Side-chain swaps in a minibinder against a DNA polymerase V subunit

The target is the autoproteolytic subunit of translesion error-prone DNA polymerase V from Bacteroidales.

Target sequence: MAVEGIHAGFPSPAQNYMEPCIDLNRELVRHPAATFYGRVVGDSMTDAGVEEGDILVIDRSIEAADGDMCVCFVDGEFTLKYLSFKDPGHLNLVPANDAYPVIEITDASSFSVWGVVTYVIKKVRRK

Starting binder sequence: MELSAYNLESDDDDEVTIYILEDEDGYPIYEARRYKDGEETVREITILEFILLLMEFEPDAAENEDGNILFKLIR

Structure prediction before any mutation:
Amino acid sequence: MAVEGIHAGFPSPAQNYMEPCIDLNRELVRHPAATFYGRVVGDSMTDAGVEEGDILVIDRSIEAADGDMCVCFVDGEFTLKYLSFKDPGHLNLVPANDAYPVIEITDASSFSVWGVVTYVIKKVRRK
Amino acid sequence: MELSAYNLESDDDDEVTIYILEDEDGYPIYEARRYKDGEETVREITILEFILLLMEFEPDAAENEDGNILFKLIR
């Protein structure tokens, strides 16, 4: 039992081999004042590997670009989708699940990008 | 220095609040503060422990003026 817990970094026997420790806090939190967390509810992004119960790491300082996975605020509700700007003047929210429709954002929509998803944390072992 | 606070509750009168503080380099430090029987205990936790707590508990969307929030996502 030479392995220390994750919360002290990852000092391991590999330090005798001069390898750097992984610091998850620095890897996941690039803009601390703009970093937020969300829990996934629903299944509209399962083909992207995002499932209910996963934790999203969200950065509100990033300007969303075509193809980004974003937490969006649409007509009073948060939703998780890909953004698509492929056609000028057309903004679409694209699910990663064929069972869900693409949502076109129109002038009638109340819409904003709340933040860009940078990481998805998944607990693989259910027990 | 304090960035945000999250309140996490259990069924047994145990209330845990997570405070997100800032170190000298601007990176977050997570402290779990528990109030039980009129006593406060404070323990620094890692980001992984924090994330695991977010997965285990069902907090209300804990919100602060500048802080991190938990929310439900809709299909």
């Amino acid at each position: 039992m030479a392995v220390e817990g994750i919360h002290a970094g990852f000092p391991s026997p590999a330090q005798n081999y001069m390898e750097p420790c992984i610091d998850l806090n620095r890897e996941l939190v690039r803009h601390p004042a703009a970093t937020f967390y969300g829990r996934v509810v629903g299944d509209s992004m399962t083909d992207a590997g995002v499932e209910e119960g996963d934790i999203l790491v969200i950065d509100r300082s990033i300007e969303a670009a075509d193809g980004d996975m974003c937490v969006c605020f649409v007509d009073g509700e948060f939703t998780l989708k890909y953004l698509s700007f492929k056609d000028p003047g057309h903004l679409n929210l694209v699910p990663a699940n064929d069972a869900y429709p693409v949502i076109e954002i129109t002038d009638a929509s109340s819409f904003s990008v709340w933040g860009v998803v940078t990481y998805v944390i998944k607990k693989v072992r259910r027990k | 220095m304090e960035l945000s606070a999250y309140n996490l509750e259990s069924d047994d009168d145990d209330e845990v609040t997570i405070y997100i503080l800032e170190d000298e380099d601007g990176y977050p430090i997570y402290e779990a503060r528990r109030y039980k029987d009129g006593e406060e205990t404070v323990r620094e936790i890692t980001i992984l422990e924090f994330i695991l707590l977010l997965m285990e508990f069902e907090p209300d969307a804990a919100e602060n003026e500048d802080g991190n929030i938990l929310f439900k996502l809709i299909r």

All structures and binding effects described here are computed predictions, not laboratory measurements.

The predicted effect of the binder swaps F50->N/I69->T/R75->Y is weaker binding than the starting design, our first baseline. Helix residue F50 rests against target Y37, I69 has no steady partner, and R75 only grazes the target around V41 and G42. The mutant cannot be placed reliably. Losing the ring at 50 is a plausible cause, though not an isolated one.

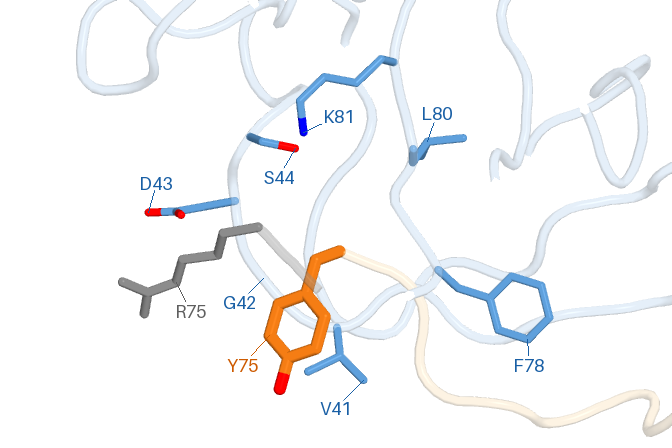
R75->Y near target V41, G42, S44 and K81, with the old side chain gray, the new one orange and target residues blue. Here and below, any dashes link polar atoms that lie close in one sampled model; the description keeps to bonds found in a majority of the models.

We estimate that L48->W/F50->H diminishes binding. Binder L48 makes no lasting target contact, and the mutant has no dependable bound structure. Histidine keeps a ring at 50 but may be too polar to replace phenylalanine against target Y37.

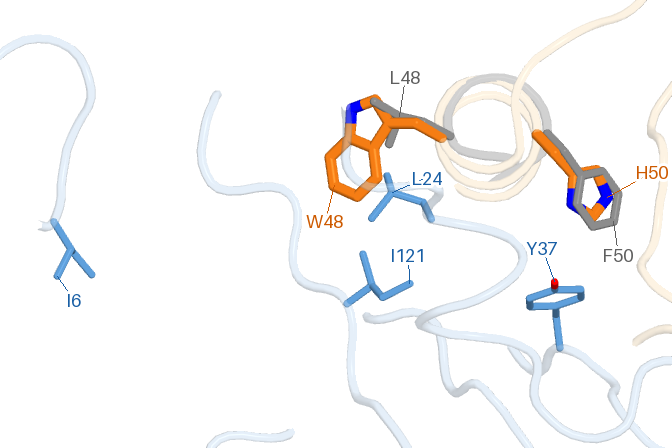
L48->W/F50->H with target I6, L24, Y37 and I121.

With L48->F/F50->N/N68->Q, predicted binding deteriorates versus the baseline. The placement is again uncertain. Since binder L48 has no steady partner and N68 only brushes target F36, suspicion falls on the loss of F50.

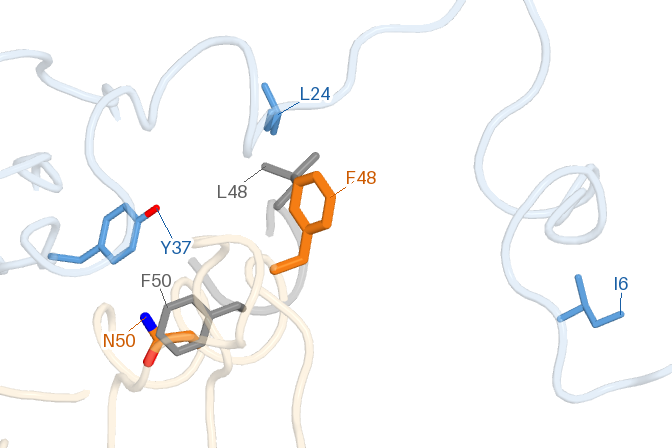
F50->N/L48->F beside target I6, L24 and Y37.

Y27->F, compared with the baseline, is predicted to preserve affinity. Either ring at this strand position lies against target R26, so the hydroxyl seems dispensable here. Binder I69 picks up contact with target F36, but without a clear benefit the swap is not kept.

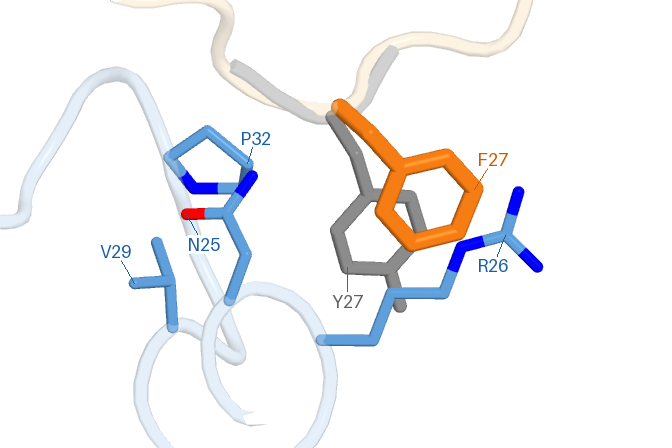
Y27->F with target N25, R26, V29 and P32.

The P28->H/L73->M mutant shows reduced binding in the predictions. Binder P28, in a strand, nestles against target N25, V29 and P32, and its backbone hydrogen-bonds to N25. Loop residue L73 only skims target R39, V41 and F78. A bulky, polar histidine may fit poorly where the proline sits, but the mutant has no reliable placement, and either swap could be responsible.

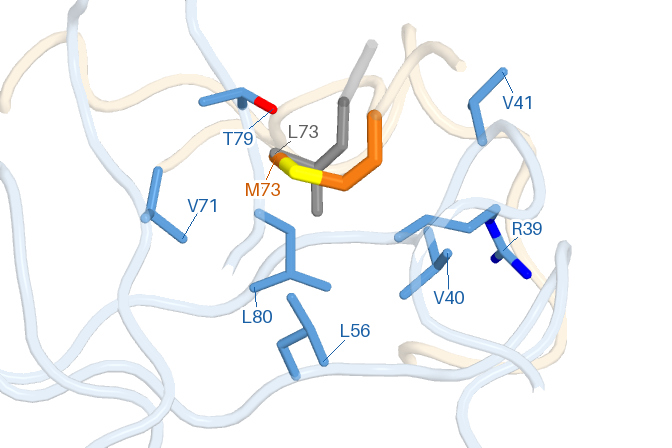
L73->M near target R39, V40, V41 and L80.

For L48->F/N68->D/F71->W, computed target engagement is comparable to the baseline. Neither F48 nor D68 engages the target steadily. At binder loop position 71, tryptophan keeps contact with target G38 but trades I58 and W114 for F78. Binder Y6 and L70 also gain contact with target Y37 and F36, respectively, with no net benefit. The starting design remains the baseline. That F48 is tolerated here adds to the suspicion that losing F50 does the earlier damage.

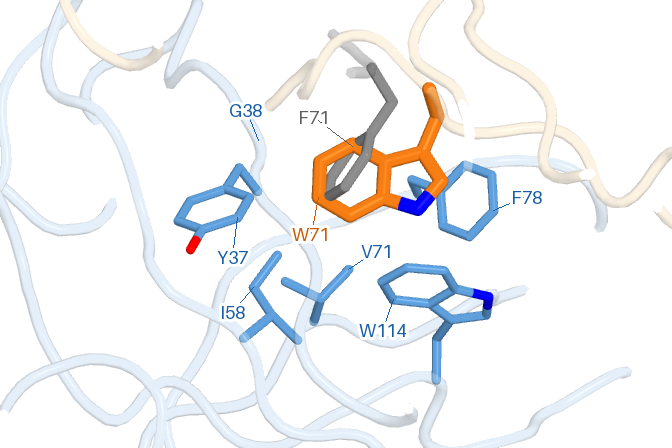
F71->W among target G38, I58, F78 and W114.

We estimate that F71->P boosts binding greatly. Phenylalanine lies against target G38, I58 and W114, whereas proline keeps W114 and meets target V71 and F78. Elsewhere, binder Y6 settles against target Y37, and binder Y27 touches and hydrogen-bonds to target D23, while binder Y30 loses its hydrogen bond to Y37. Proline rings sit well against aromatic faces, and the restricted backbone may also hold the binder's tail in a shape that suits this surface. As the only swap, it earns the credit, and this mutant becomes the baseline.

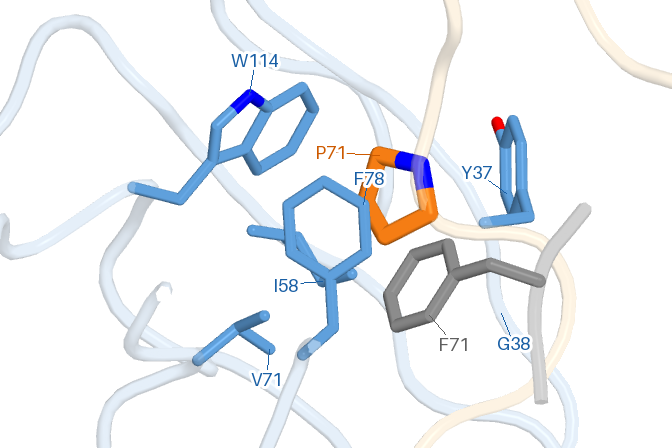
F71->P among target G38, I58, V71, F78 and W114.

With E22->D/L54->V/L70->F, modelled binding deteriorates sharply, and no trustworthy complex emerges. Binder E22 hardly reaches target P32, but the other two positions are well engaged: helix residue L54 lies on target Y37 and I55, and loop residue L70 on target F36 and W114. Valine is shorter than leucine and less comfortable in a helix, while phenylalanine may crowd its aromatic neighbours. Either could explain the loss.

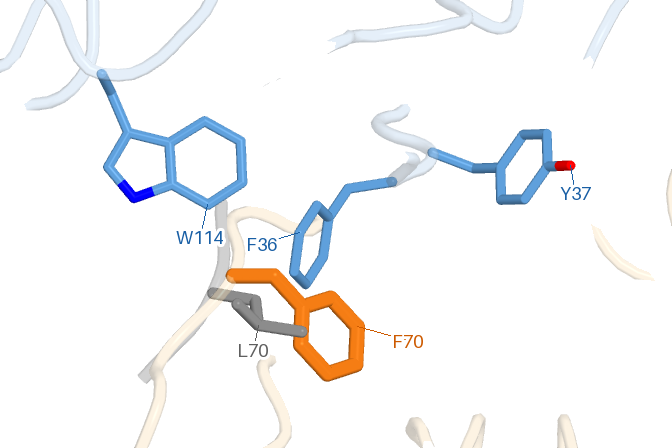
L70->F beside target F36, Y37 and W114.

P28->V/P71->F/K72->I is predicted to reduce affinity relative to the baseline. Valine at 28 keeps the backbone bond to target N25 but now leans only on P32. The restored F71 lies against target Y37, G38 and R39, away from the patch that proline occupies. I72 takes over target F78 and W114, and adds a backbone bond with Y37 to the existing one with R39. Binder I74 gains a backbone bond to target G42, but binder S4 loses target F36 and binder Y6 loses Y37. The tail appears to rearrange at the expense of the first strand, plausibly because P71 is gone.

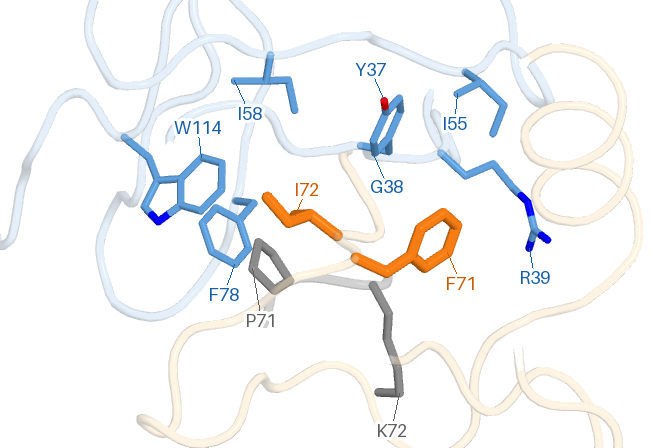
P71->F/K72->I with target Y37, G38, R39, F78 and W114, the old binder superposed on the new pose.

The K72->R/I74->M mutant shows weaker predicted binding. In the baseline, binder K72 pairs its backbone with target R39, and I74 does so with R39 and V41 while tucking its side chain among target G38, L56, V71, T79 and L80. In the mutant those backbone bonds are gone, R72 only grazes R39, and M74 touches just V41. Binder Y27, L73 and R75 lose contacts too. Branched isoleucine favors an extended backbone, and probably anchors the tail in a way that flexible methionine does not.

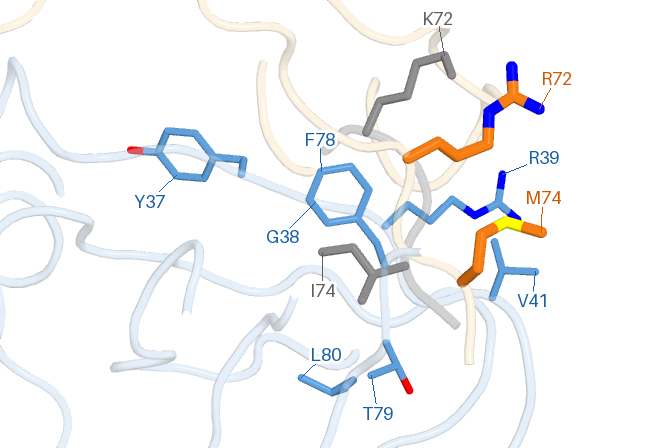
I74->M/K72->R near target G38, R39, V41, T79 and L80.

The computed effect of P59->I is improved target engagement. Proline at this binder strand position has no steady partner, whereas isoleucine lies against target R39, presumably using the aliphatic part of the arginine. In the tail, binder L73 gains contact with target R39, and binder R75 with V41. Removing a proline may also relax the strand. I59 joins P71 in the baseline.

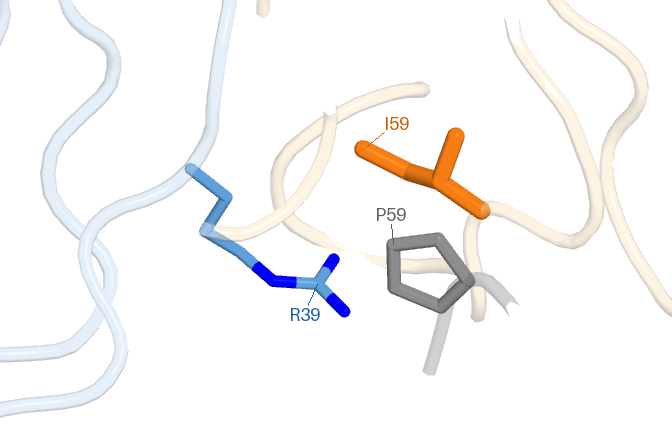
P59->I beside target R39.

We estimate that P28->A/K72->R boosts binding further. Alanine retains the backbone bond to target N25 and the contact with P32, though it no longer rests against N25 and V29. Arginine at 72 makes the same backbone pairing with target R39 as lysine. The contacts do not explain the gain, and neither swap can be credited alone. Both are carried forward. Since R72 is tolerated here, I74->M looks the likelier culprit in K72->R/I74->M.

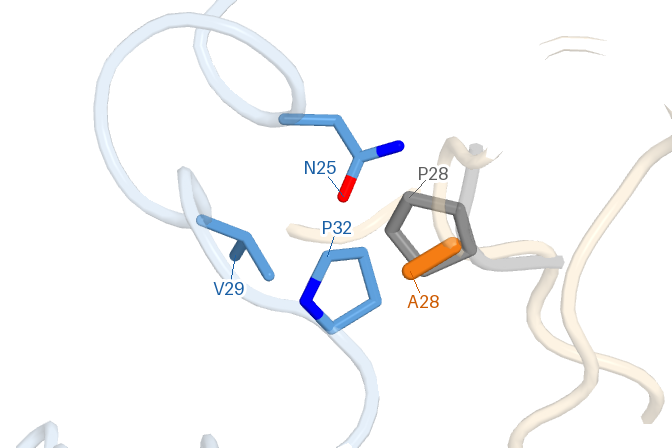
P28->A with target N25, V29 and P32.

With F50->P/E58->L, predicted binding falls far below the baseline, and the binder finds no convincing position. Binder E58 only brushes target R39, although leucine would remove any favorable charge attraction there. Proline at 50 both takes the ring away from target Y37 and is likely to distort the helix, making it the stronger suspect.

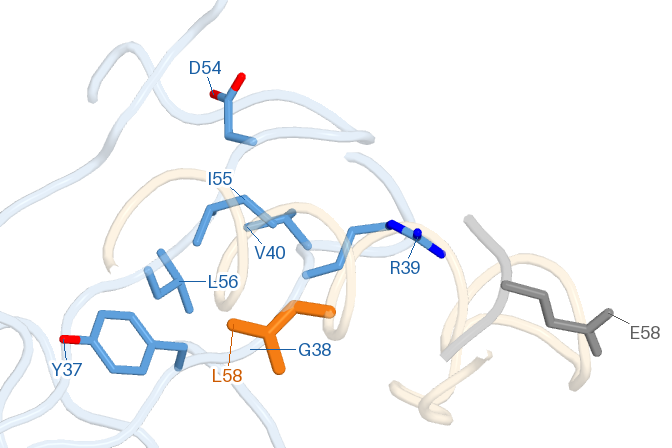
E58->L near target R39, V40, D54 and I55, the mutant superposed on the baseline pose.

L3->A/F50->L/P71->E is predicted to reduce affinity severely. All three binder positions make nonpolar contacts: L3 in the first strand with target P32 and A33, F50 with Y37, and P71 with F78 and W114. The swaps shorten the first side chain, remove the aromatic ring from the second and put a charge in place of the third. With no reliable complex, we cannot apportion the damage.

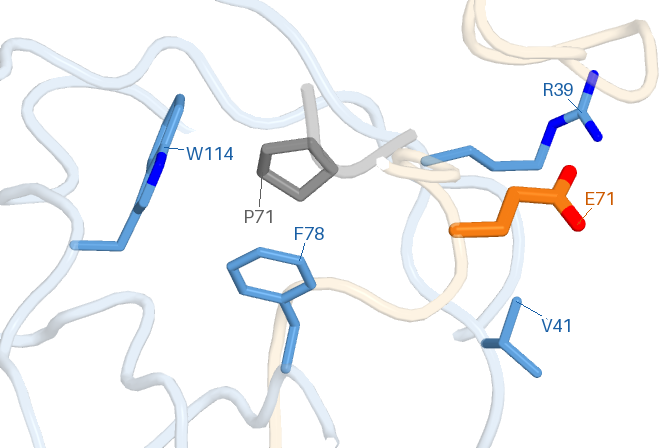
P71->E near target R39, V41, F78 and W114, the mutant superposed on the baseline pose.

The L3->M/I51->K/I74->E mutant shows greatly reduced binding in the calculations, and its placement is unresolved. In the baseline, helix residue I51 sits on target I55 and I121, and binder I74 among target G38, L56, V71 and L80. Burying a charge in either greasy patch should be costly, probably more so than the conservative change at binder position 3.

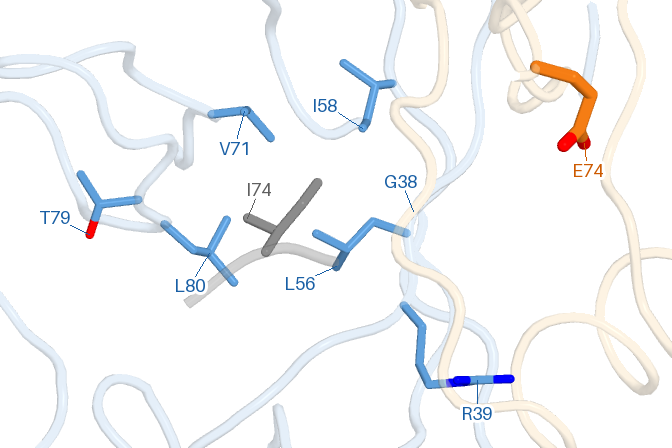
I74->E among target G38, L56, V71 and L80, the mutant superposed on the baseline pose.

The predicted effect of Y27->L is a large drop in target engagement. Tyrosine lies against target R26, and with leucine alone in its place the binder can no longer be positioned with confidence. Phenylalanine is tolerated here in the starting design, so what matters is probably a flat aromatic face against the arginine, which leucine cannot supply.

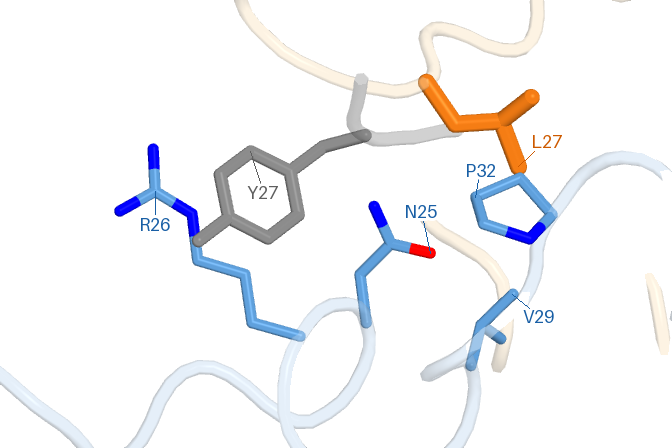
Y27->L with target N25, R26, V29 and P32, the mutant superposed on the baseline pose.

We estimate that E56->D/R72->S/L73->K improves binding. In the helix, E56 has no steady partner, and D56 just reaches target K123. S72 keeps the backbone pairing with target R39, and K73 stays against V41 while giving up leucine's contact with R39. Binder R75 exchanges a hydrogen bond to target S44 for a backbone pairing with L80, and binder L70 loses target W114. A better-seated tail end or a weak attraction to K123 could account for the gain, but the swaps are not separated. All three are kept.

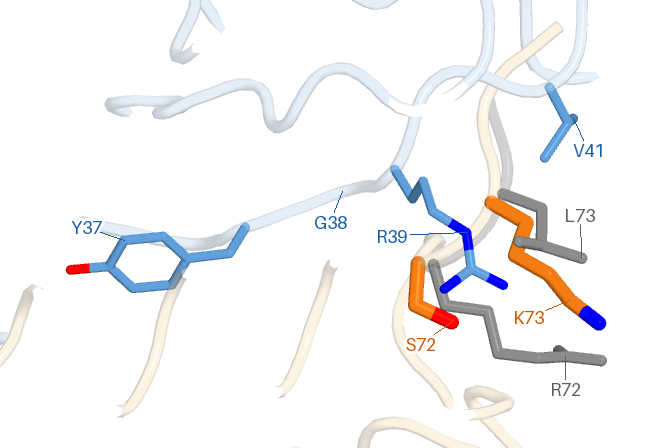
R72->S/L73->K beside target Y37, G38, R39 and V41.

This mutant is the best design overall. It carries P28->A/E56->D/P59->I/F71->P/K72->S/L73->K relative to the start, is predicted to bind far better, and has a confidently modelled interface.

Final binder sequence: MELSAYNLESDDDDEVTIYILEDEDGYAIYEARRYKDGEETVREITILEFILLLMDFEIDAAENEDGNILPSKIR

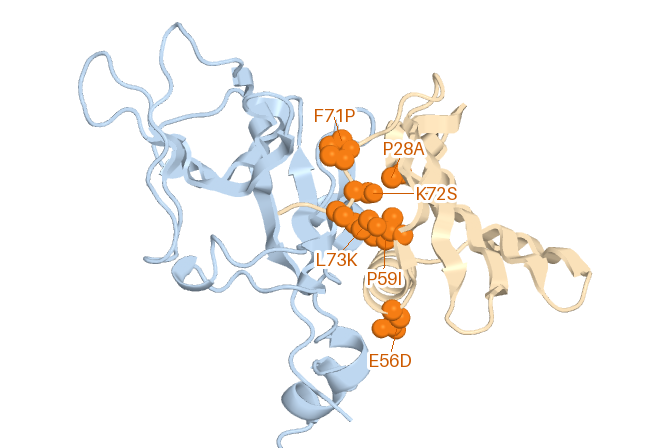
The whole final complex, with the target pale blue, the binder pale orange and side chains that differ from the start as orange spheres.

The predictions favor a binder helix with a hydrophobic face: I47 against target L24, N25 and L28, I51 and M55 against target I55 and I121, and F50 and L54 against target Y37. Every mutant lacking F50 fares worse, though always with other swaps present. On the binder's strands, they favor an aromatic ring at 27 against target R26, a compact residue at 28 whose backbone bonds to target N25, and isoleucine at 59 against target R39. Binder L3 covers target P32 and A33, while binder Y6 and Y30 hydrogen-bond to target Y37.

In the binder's tail, the predictions favor proline at 71 against target F78 and W114, isoleucine at 74 among target L56, V71 and L80, and backbone pairing from 72, 74 and 75 to target R39, V41 and L80. Binder positions 72 and 73 accept polar side chains. The changes to avoid are losing the ring at 27 and, on the less direct evidence of combined swaps, replacing F50, shortening L54, putting methionine at 74, or placing a charge at 51, 71 or 74.